The target is a KTSC domain-containing protein from the Acinetobacter calcoaceticus/baumannii complex.

Target sequence: MQQFQINSELIEAVTYDASSYSLYIHFVDRGVIAFQLISANDVNAFLASQDKDIFLKESLMLNSQFRKSIQTRSSIAKSLFQD

Starting nanobody binder: QVQLQESGGGLVQAGGSLRLSCAASERIDRFTFLGWYRQAPGKEREFVATISRRGRTLYADSVKGRFTISRDNAKNTVYLQMNSLKPEDTAVYYCAATDFRYYRLRDYWGQGTQVTVSS

Backbone model:
């Protein structure tokens, strides 16, 4: 698993698991969204974008090619949201 | 229910300017993104401009340098200043507000305002 610090208005960090093709978006308010079927090229496009928050909306959330799991955060939330 | 109402569209000659307004029924500072999209006849709706809650802007390459998005939270209004208009800018322009609460994307759309640029 590889982590990238983003520190945008919405996104604190992202984590990419190449073995499962999964990109995890870690929000500044502690929420997590997982996207499935994400290639390394897709991650590189995200990291190269001029605005990661708009890329999240337009290229990830609205892109029907990627499966998203808004509820996958339960396993990640145990390590991130132990409150 | 969120209601968005566009105004300011019309007919203008190439090289001219128009300012579009979008009045919201709720406070606009609650939305993650506010934006403008457009749709020409026979084409897919396309992104024009967006402004974030903190005021960061992004523009489609085709309008960059000519269009400016802005917001007035006190008036619950989003604006699109369109300068140096070209016939290719002819479209119905839609205001959009994006709620990203609880990590779900929800878009609210206005009814649209026609912009026609004559040569």
């Amino acid at each position: 698993m590889q982590q990238f610090q983003i520190n945008s208005e919405l996104i604190e960090a992202v984590t990419y698991d190449a073995s499962s093709y999964s990109l995890y978006i870690h929000f500044v308010d502690r929420g997590v969204i997982a996207f499935q079927l994400i290639s390394a090229n897709d991650v590189n496009a995200f990291l190269a974008s001029q605005d990661k928050d708009i890329f999240l909306k337009e290229s990830l959330m609205l892109n029907s090619q990627f499966r998203k799991s808004i509820q996958t955060r339960s396993s990640i939330a145990k390590s991130l949201f132990q409150d | 229910q969120v209601q968005l109402q566009e105004s300011g569209g019309g007919l203008v000659q190439a090289g001219g300017s128009l300012r579009l307004s979008c009045a919201a029924s709720e406070r606009i500072d609650r939305f993650t993104f506010l934006g403008w999209y457009r749709q020409a006849p026979g084409k897919e709706r396309e992104f024009v401009a967006t402004i974030s809650r903190r005021g960061r802007t992004l523009y489609a390459d085709s309008v960059k340098g000519r269009f400016t998005i802005s917001r007035d939270n006190a008036k619950n209004t989003v604006y699109l200043q369109m300068n140096s208009l070209k016939p290719e800018d002819t479209a119905v322009y839609y205001c959009a507000a994006t709620d990203f609460r609880y990590y779900r994307l929800r878009d609210y759309w206005g009814q649209g305002t026609q912009v026609t640029v004559s040569s």

All structures and binding effects here are computed, not measured.

Problem: Binder Ser52 (numbered sequentially along the chain), in CDR2, hydrogen-bonds to target Glu9. Claim: the S52Y candidate and the starting design are predicted to bind about equally. True or false?

Solution: False; predicted binding is worse, so the start remains the incumbent. Tyr52 contacts target Glu9 and hydrogen-bonds to Asp53, but Glu9 loses its hydrogen bonds to binder residues 52 and 54. The bulky ring probably displaces the loop.

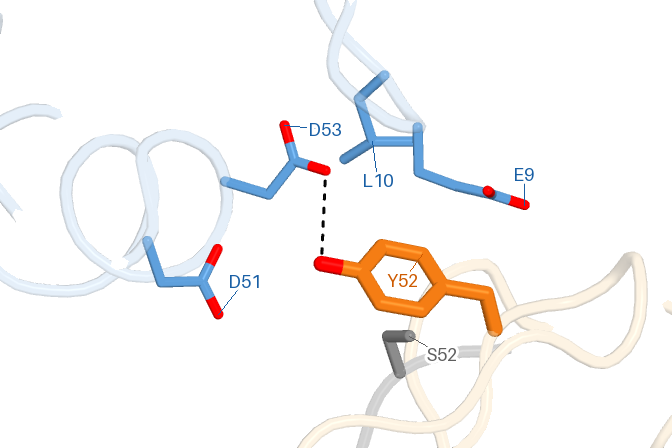
S52Y near target Glu9 and Asp53, with the old side chain gray, the new one orange and target residues blue. These views use one predicted model apiece and draw its polar contacts as dashes; the description keeps to bonds found in a majority of the models.

Problem: Binder Thr98, in CDR3, rests against target Lys57 and hydrogen-bonds to it. Would the T98D candidate be preferred over the incumbent for engaging the target?

Solution: No, the incumbent is predicted to bind far better. The candidate yields no reliable complex. Although aspartate could pair with lysine, stripping water from its charge may cost too much here.

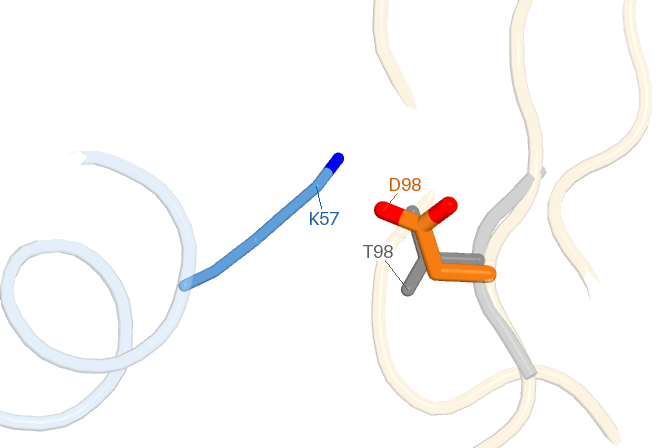
T98D overlaid on the earlier design's pose, beside target Lys57.

Problem: Binder Arg56, in CDR2, forms salt bridges with target Glu9, Asp51 and Asp53. Predict the direction in which R56G shifts affinity.

Solution: Upward; predicted affinity rises, and R56G is carried forward. Gly56 only grazes target Asp51 and Ile54. Binder Ser52 switches its hydrogen bond from target Glu9 to Asp51 and meets Ile54, while binder Phe47 reaches target Glu58. Removing the long side chain may let the loop settle differently, outweighing the lost salt bridges.

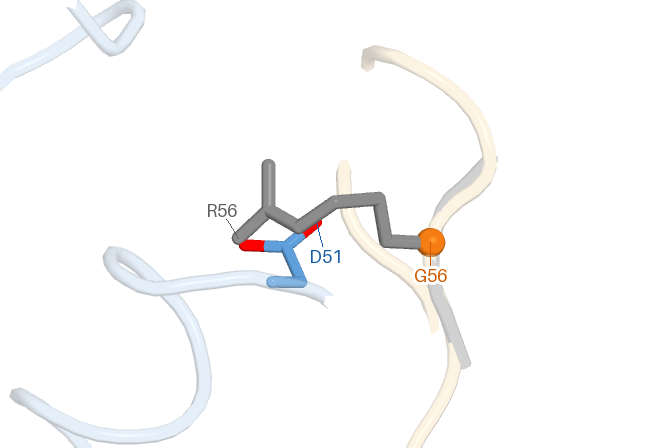
R56G near target Asp51, with the old binder overlaid on the new pose.

Problem: Binder Gly56 now lies beside target Asp51 and Ile54. Is it true, as my colleague expects, that the G56D candidate binds more poorly than the incumbent?

Solution: Yes, predicted binding is far weaker. Asp56 presses against target Asp51, and the two negative charges probably repel each other.

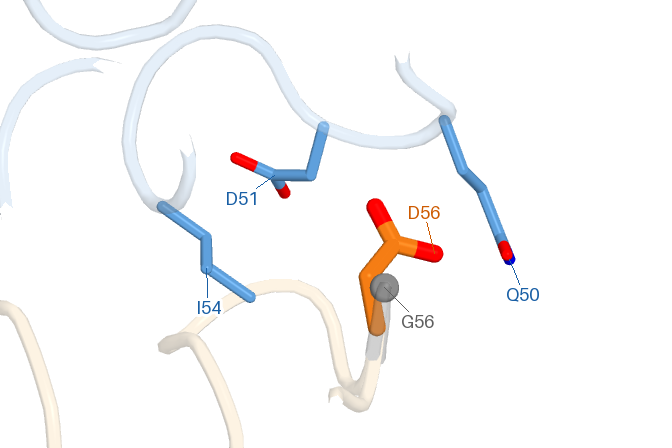
G56D with target Gln50, Asp51 and Ile54.

Problem: Binder Leu105, in CDR3, nestles against target Lys57, Met61 and Leu62. Which direction does binding move with L105W?

Solution: Sharply downward, by prediction. No dependable binding geometry emerges. Tryptophan is hydrophobic too, but may be too large for this patch of target helix.

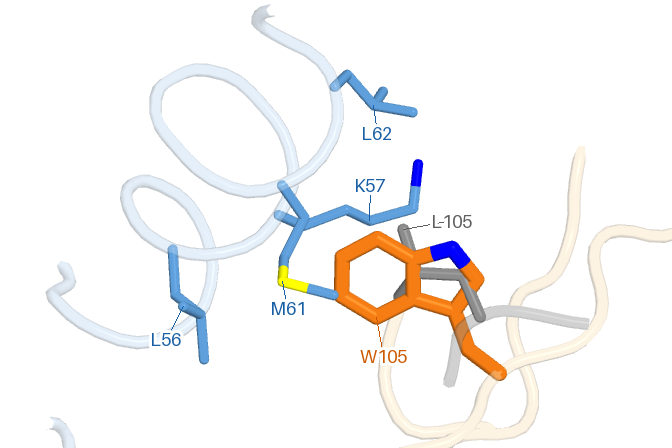
L105W with target Lys57, Met61 and Leu62.

Problem: Binder Phe33, in CDR1, lies across target Asp53, Ile54 and Lys57. Could F33S cost the binder some of its grip?

Solution: Yes, the modelled grip loosens greatly. The binder cannot be placed with confidence. Small, polar serine presumably cannot replace the ring's broad contact with the helix.

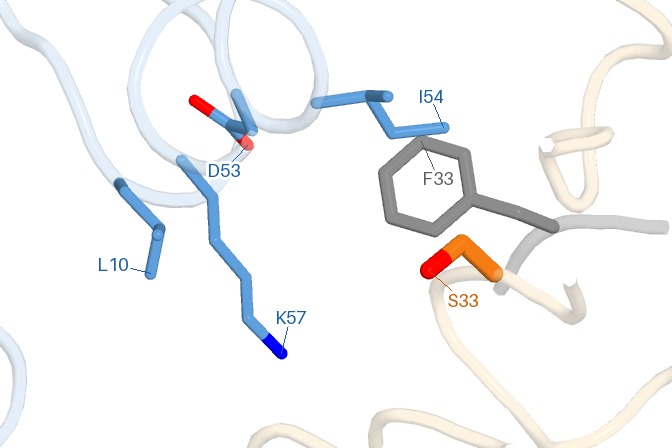
F33S with target Asp53, Ile54 and Lys57.

Problem: Binder Tyr103, in CDR3, contacts target Phe27, Asp29, Gly31, Ile33 and Ile70, hydrogen-bonding to Asp29 and the Gly31 backbone. Claim: the Y103F candidate and the incumbent are predicted to bind about equally. True or false?

Solution: False; the candidate is predicted to bind worse. Phe103 still meets target Phe27, Gly31 and Ile33 and adds Thr72, but loses Asp29, Ile70 and the hydrogen bonds. The hydroxyl seems to anchor the ring on this surface.

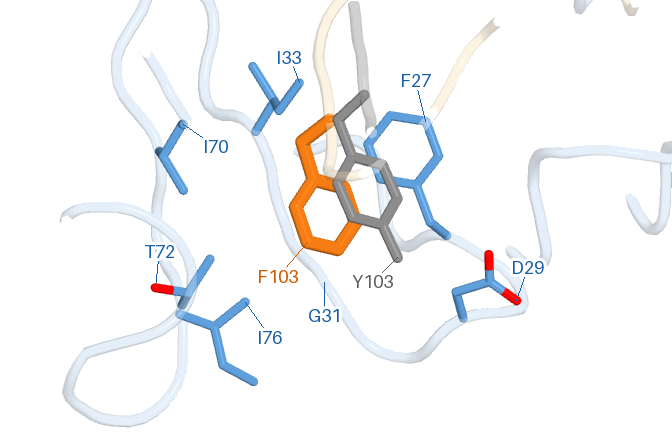
Y103F with target Phe27, Asp29, Gly31, Ile33, Ile70 and Thr72.

Problem: The incumbent retains Leu105 against target Lys57, Met61 and Leu62. Would the L105R candidate be preferred?

Solution: No, its computed binding is far worse. Its placement is uncertain, but arginine would bring positive charge to a greasy patch beside target Lys57. Taken with L105W, this suggests a need for a medium-sized nonpolar side chain.

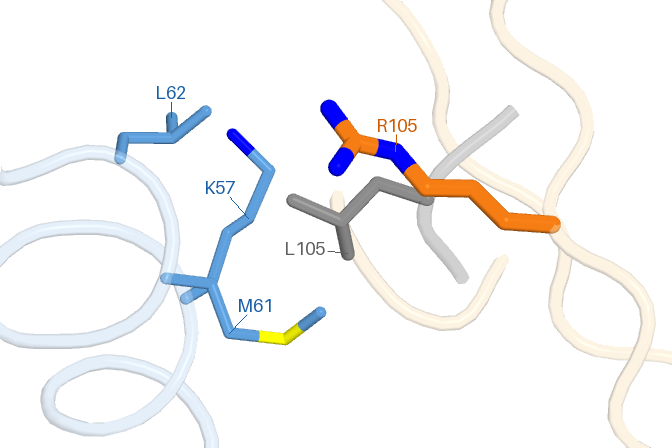
L105R overlaid on the earlier design's pose, with target Lys57, Met61 and Leu62.

Problem: Binder Thr32, in CDR1, touches target Leu10. Predict how T32I shifts affinity.

Solution: Downward; predicted affinity drops. Ile32 contacts target Glu9 as well as Leu10, and binder Thr98 gains a hydrogen bond to target Lys57. These added contacts do not explain the decline.

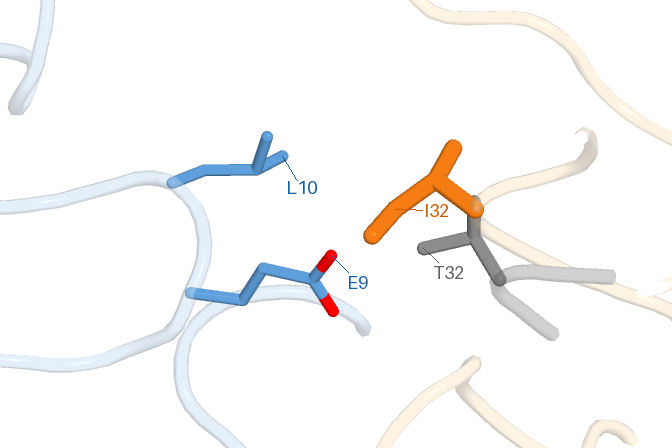
T32I with target Glu9 and Leu10.

Problem: Binder Phe33 covers target Asp53, Ile54 and Lys57. My colleague thinks the F33M candidate binds more poorly than the incumbent. Do you agree?

Solution: Yes, the prediction sides with your colleague. Met33 keeps the same partners, and a few contacts form elsewhere, but binder Tyr103 loses its hydrogen bond to target Asp29. A flexible chain may support the interface less well than a rigid ring.

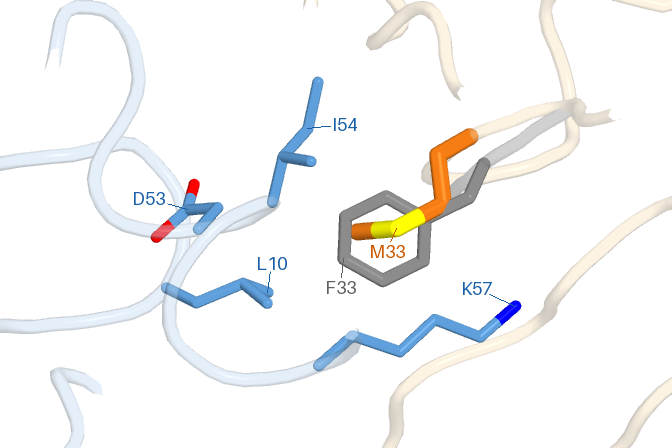
F33M with target Asp53, Ile54 and Lys57.

Problem: Binder Arg54, in CDR2, leans on target Glu9. Which direction does binding move with R54S?

Solution: Nowhere; predicted binding stays about flat, and the incumbent is kept. Ser54 only brushes target Glu9 and Asp51, suggesting that the arginine's contact contributes little.

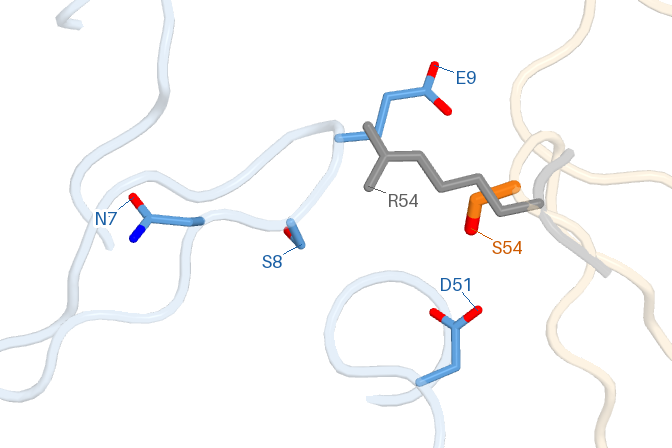
R54S with target Asn7, Ser8, Glu9 and Asp51.

Problem: F33Y adds a hydroxyl to the binder ring that lies on target Asp53, Ile54 and Lys57. Could this mutation cost some grip?

Solution: No, the expected grip is much as before, and Phe33 stays. Tyr33 preserves the packing and hydrogen-bonds to the backbone of target Asp53. The ring appears to be what matters; the new bond may merely replace one to water.

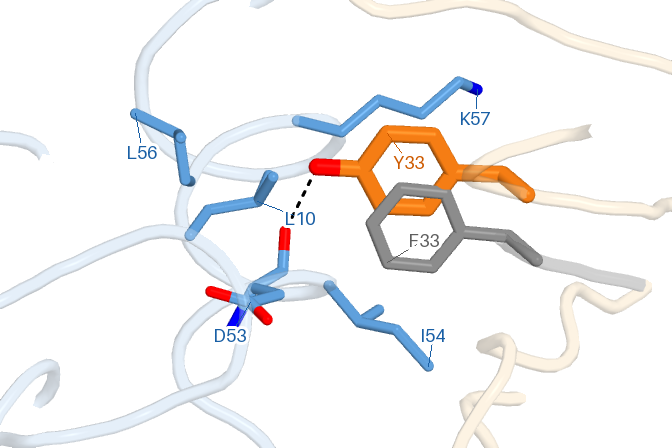
F33Y with target Asp53, Ile54, Leu56 and Lys57.

Problem: Binder Thr32 sits against target Leu10. Claim: the T32F candidate and the incumbent are predicted to bind about equally. True or false?

Solution: False; modelled binding is worse. Phe32 contacts target Glu9 and Leu10, and binder Phe33 also reaches Leu10. As with isoleucine, extra contact brings no benefit, perhaps because nonpolar bulk shields the target's charged Glu9 from water.

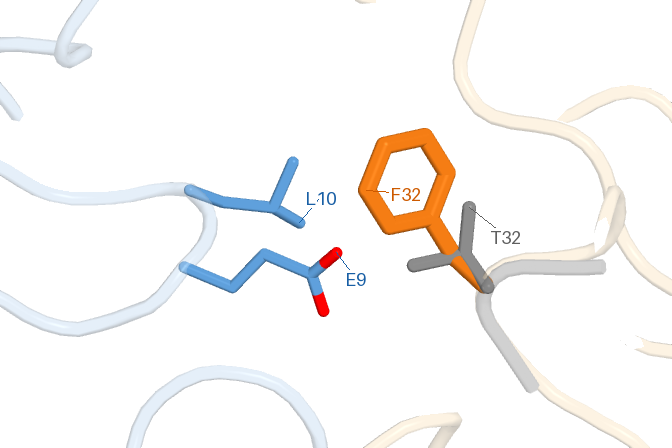
T32F with target Glu9 and Leu10.

Problem: Binder Thr50, in CDR2, touches target Ile54 and Glu58, hydrogen-bonding to the latter. Would the T50A candidate be preferred over the incumbent?

Solution: Yes, it is predicted to bind better, so the incumbent becomes T50A+R56G. Ala50 keeps only the contact with target Ile54. Binder Tyr37 now packs against target Glu58, binder Leu58 moves from that glutamate to target Phe55, and binder Thr98 hydrogen-bonds to target Lys57. The smaller side chain may let its neighbours fit the helix more closely.

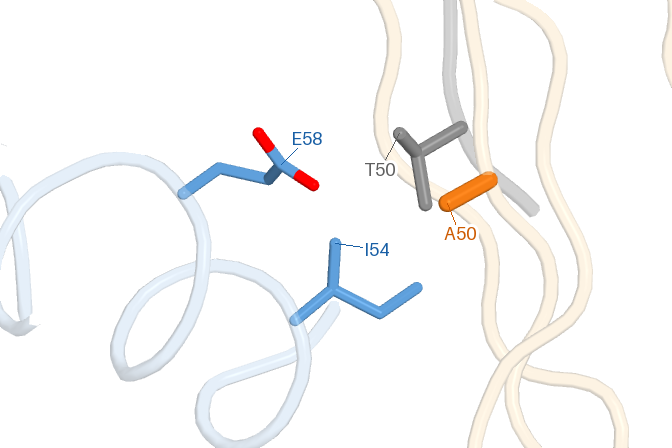
T50A with target Ile54 and Glu58.

Problem: Binder Asp107, in CDR3, forms a salt bridge with target Lys57. Predict the direction in which D107N shifts affinity.

Solution: Downward; computed affinity falls steeply. Asn107 scarcely reaches the lysine. Because asparagine is similar in size but neutral, the lost charge pairing is the likely cause.

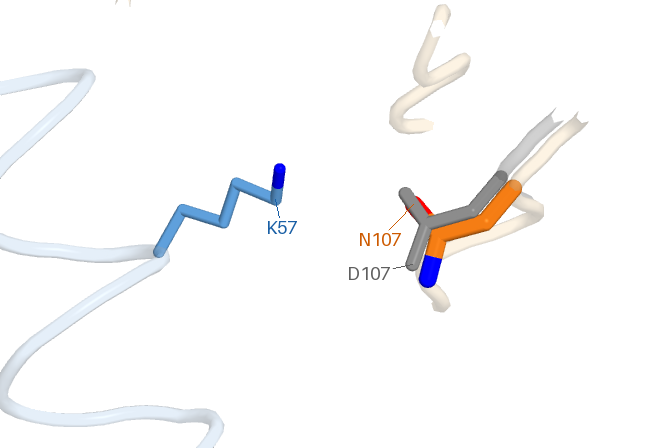
D107N with target Lys57.

Problem: Binder Phe33 still rests on target Asp53, Ile54 and Lys57. Does the F33G candidate bind more poorly than the incumbent, as my colleague suspects?

Solution: Yes, far more poorly in the prediction. No trustworthy complex results. As with serine, losing the ring probably leaves a gap over the helix, and glycine may also loosen CDR1.

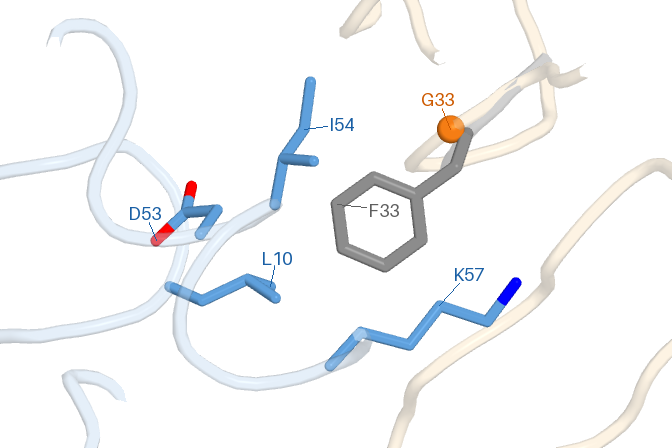
F33G with target Asp53, Ile54 and Lys57.

Problem: Binder Gly56 makes only glancing contact with target Asp51 and Ile54. Which direction does binding move with G56D, now that T50A is present?

Solution: Far downward, by prediction. This time no reliable pose emerges. Repulsion from target Asp51, suggested by the earlier G56D candidate, remains a plausible reason.

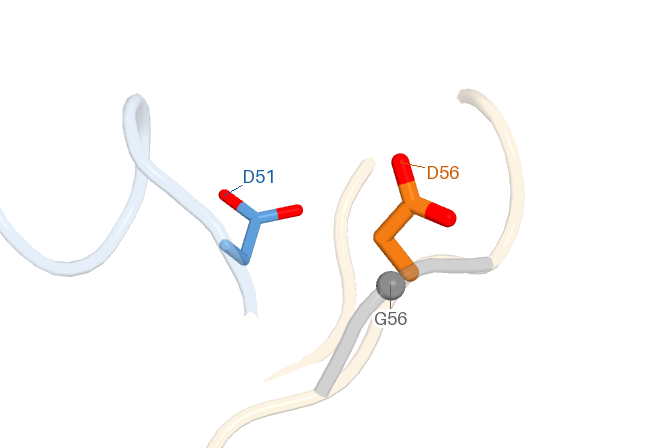
G56D with target Asp51.

The best design overall is T50A+R56G, which has a confidently modelled interface and is predicted to bind far better than the start.

Final sequence: QVQLQESGGGLVQAGGSLRLSCAASERIDRFTFLGWYRQAPGKEREFVAAISRRGGTLYADSVKGRFTISRDNAKNTVYLQMNSLKPEDTAVYYCAATDFRYYRLRDYWGQGTQVTVSS

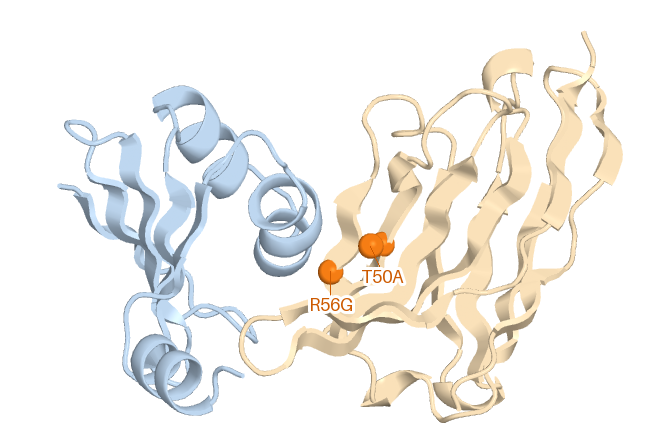
The final complex, with the target pale blue, the binder pale orange and the mutations T50A+R56G as orange spheres.

The predictions favor a binder that surrounds Ile54 and Lys57 on the target's helix. On the binder, this means an aromatic ring at 33 (Phe or Tyr), a negative charge at 107, threonine over aspartate at 98, and leucine at 105 against target Met61 and Leu62. Binder Tyr103 extends the interface onto the target's strands, where both ring packing and hydroxyl bonding appear useful.

In CDR2, the predictions favor small residues: Ala50, Ser52 and Gly56, while position 54 accepts arginine or serine. They disfavor aspartate at binder position 56, tyrosine at 52, tryptophan or arginine at 105, larger hydrophobic replacements for Thr32, and loss of the ring at 33. Extra contacts alone are a poor guide, since both mutations that improve predicted binding give up polar interactions, apparently in exchange for a better fit nearby.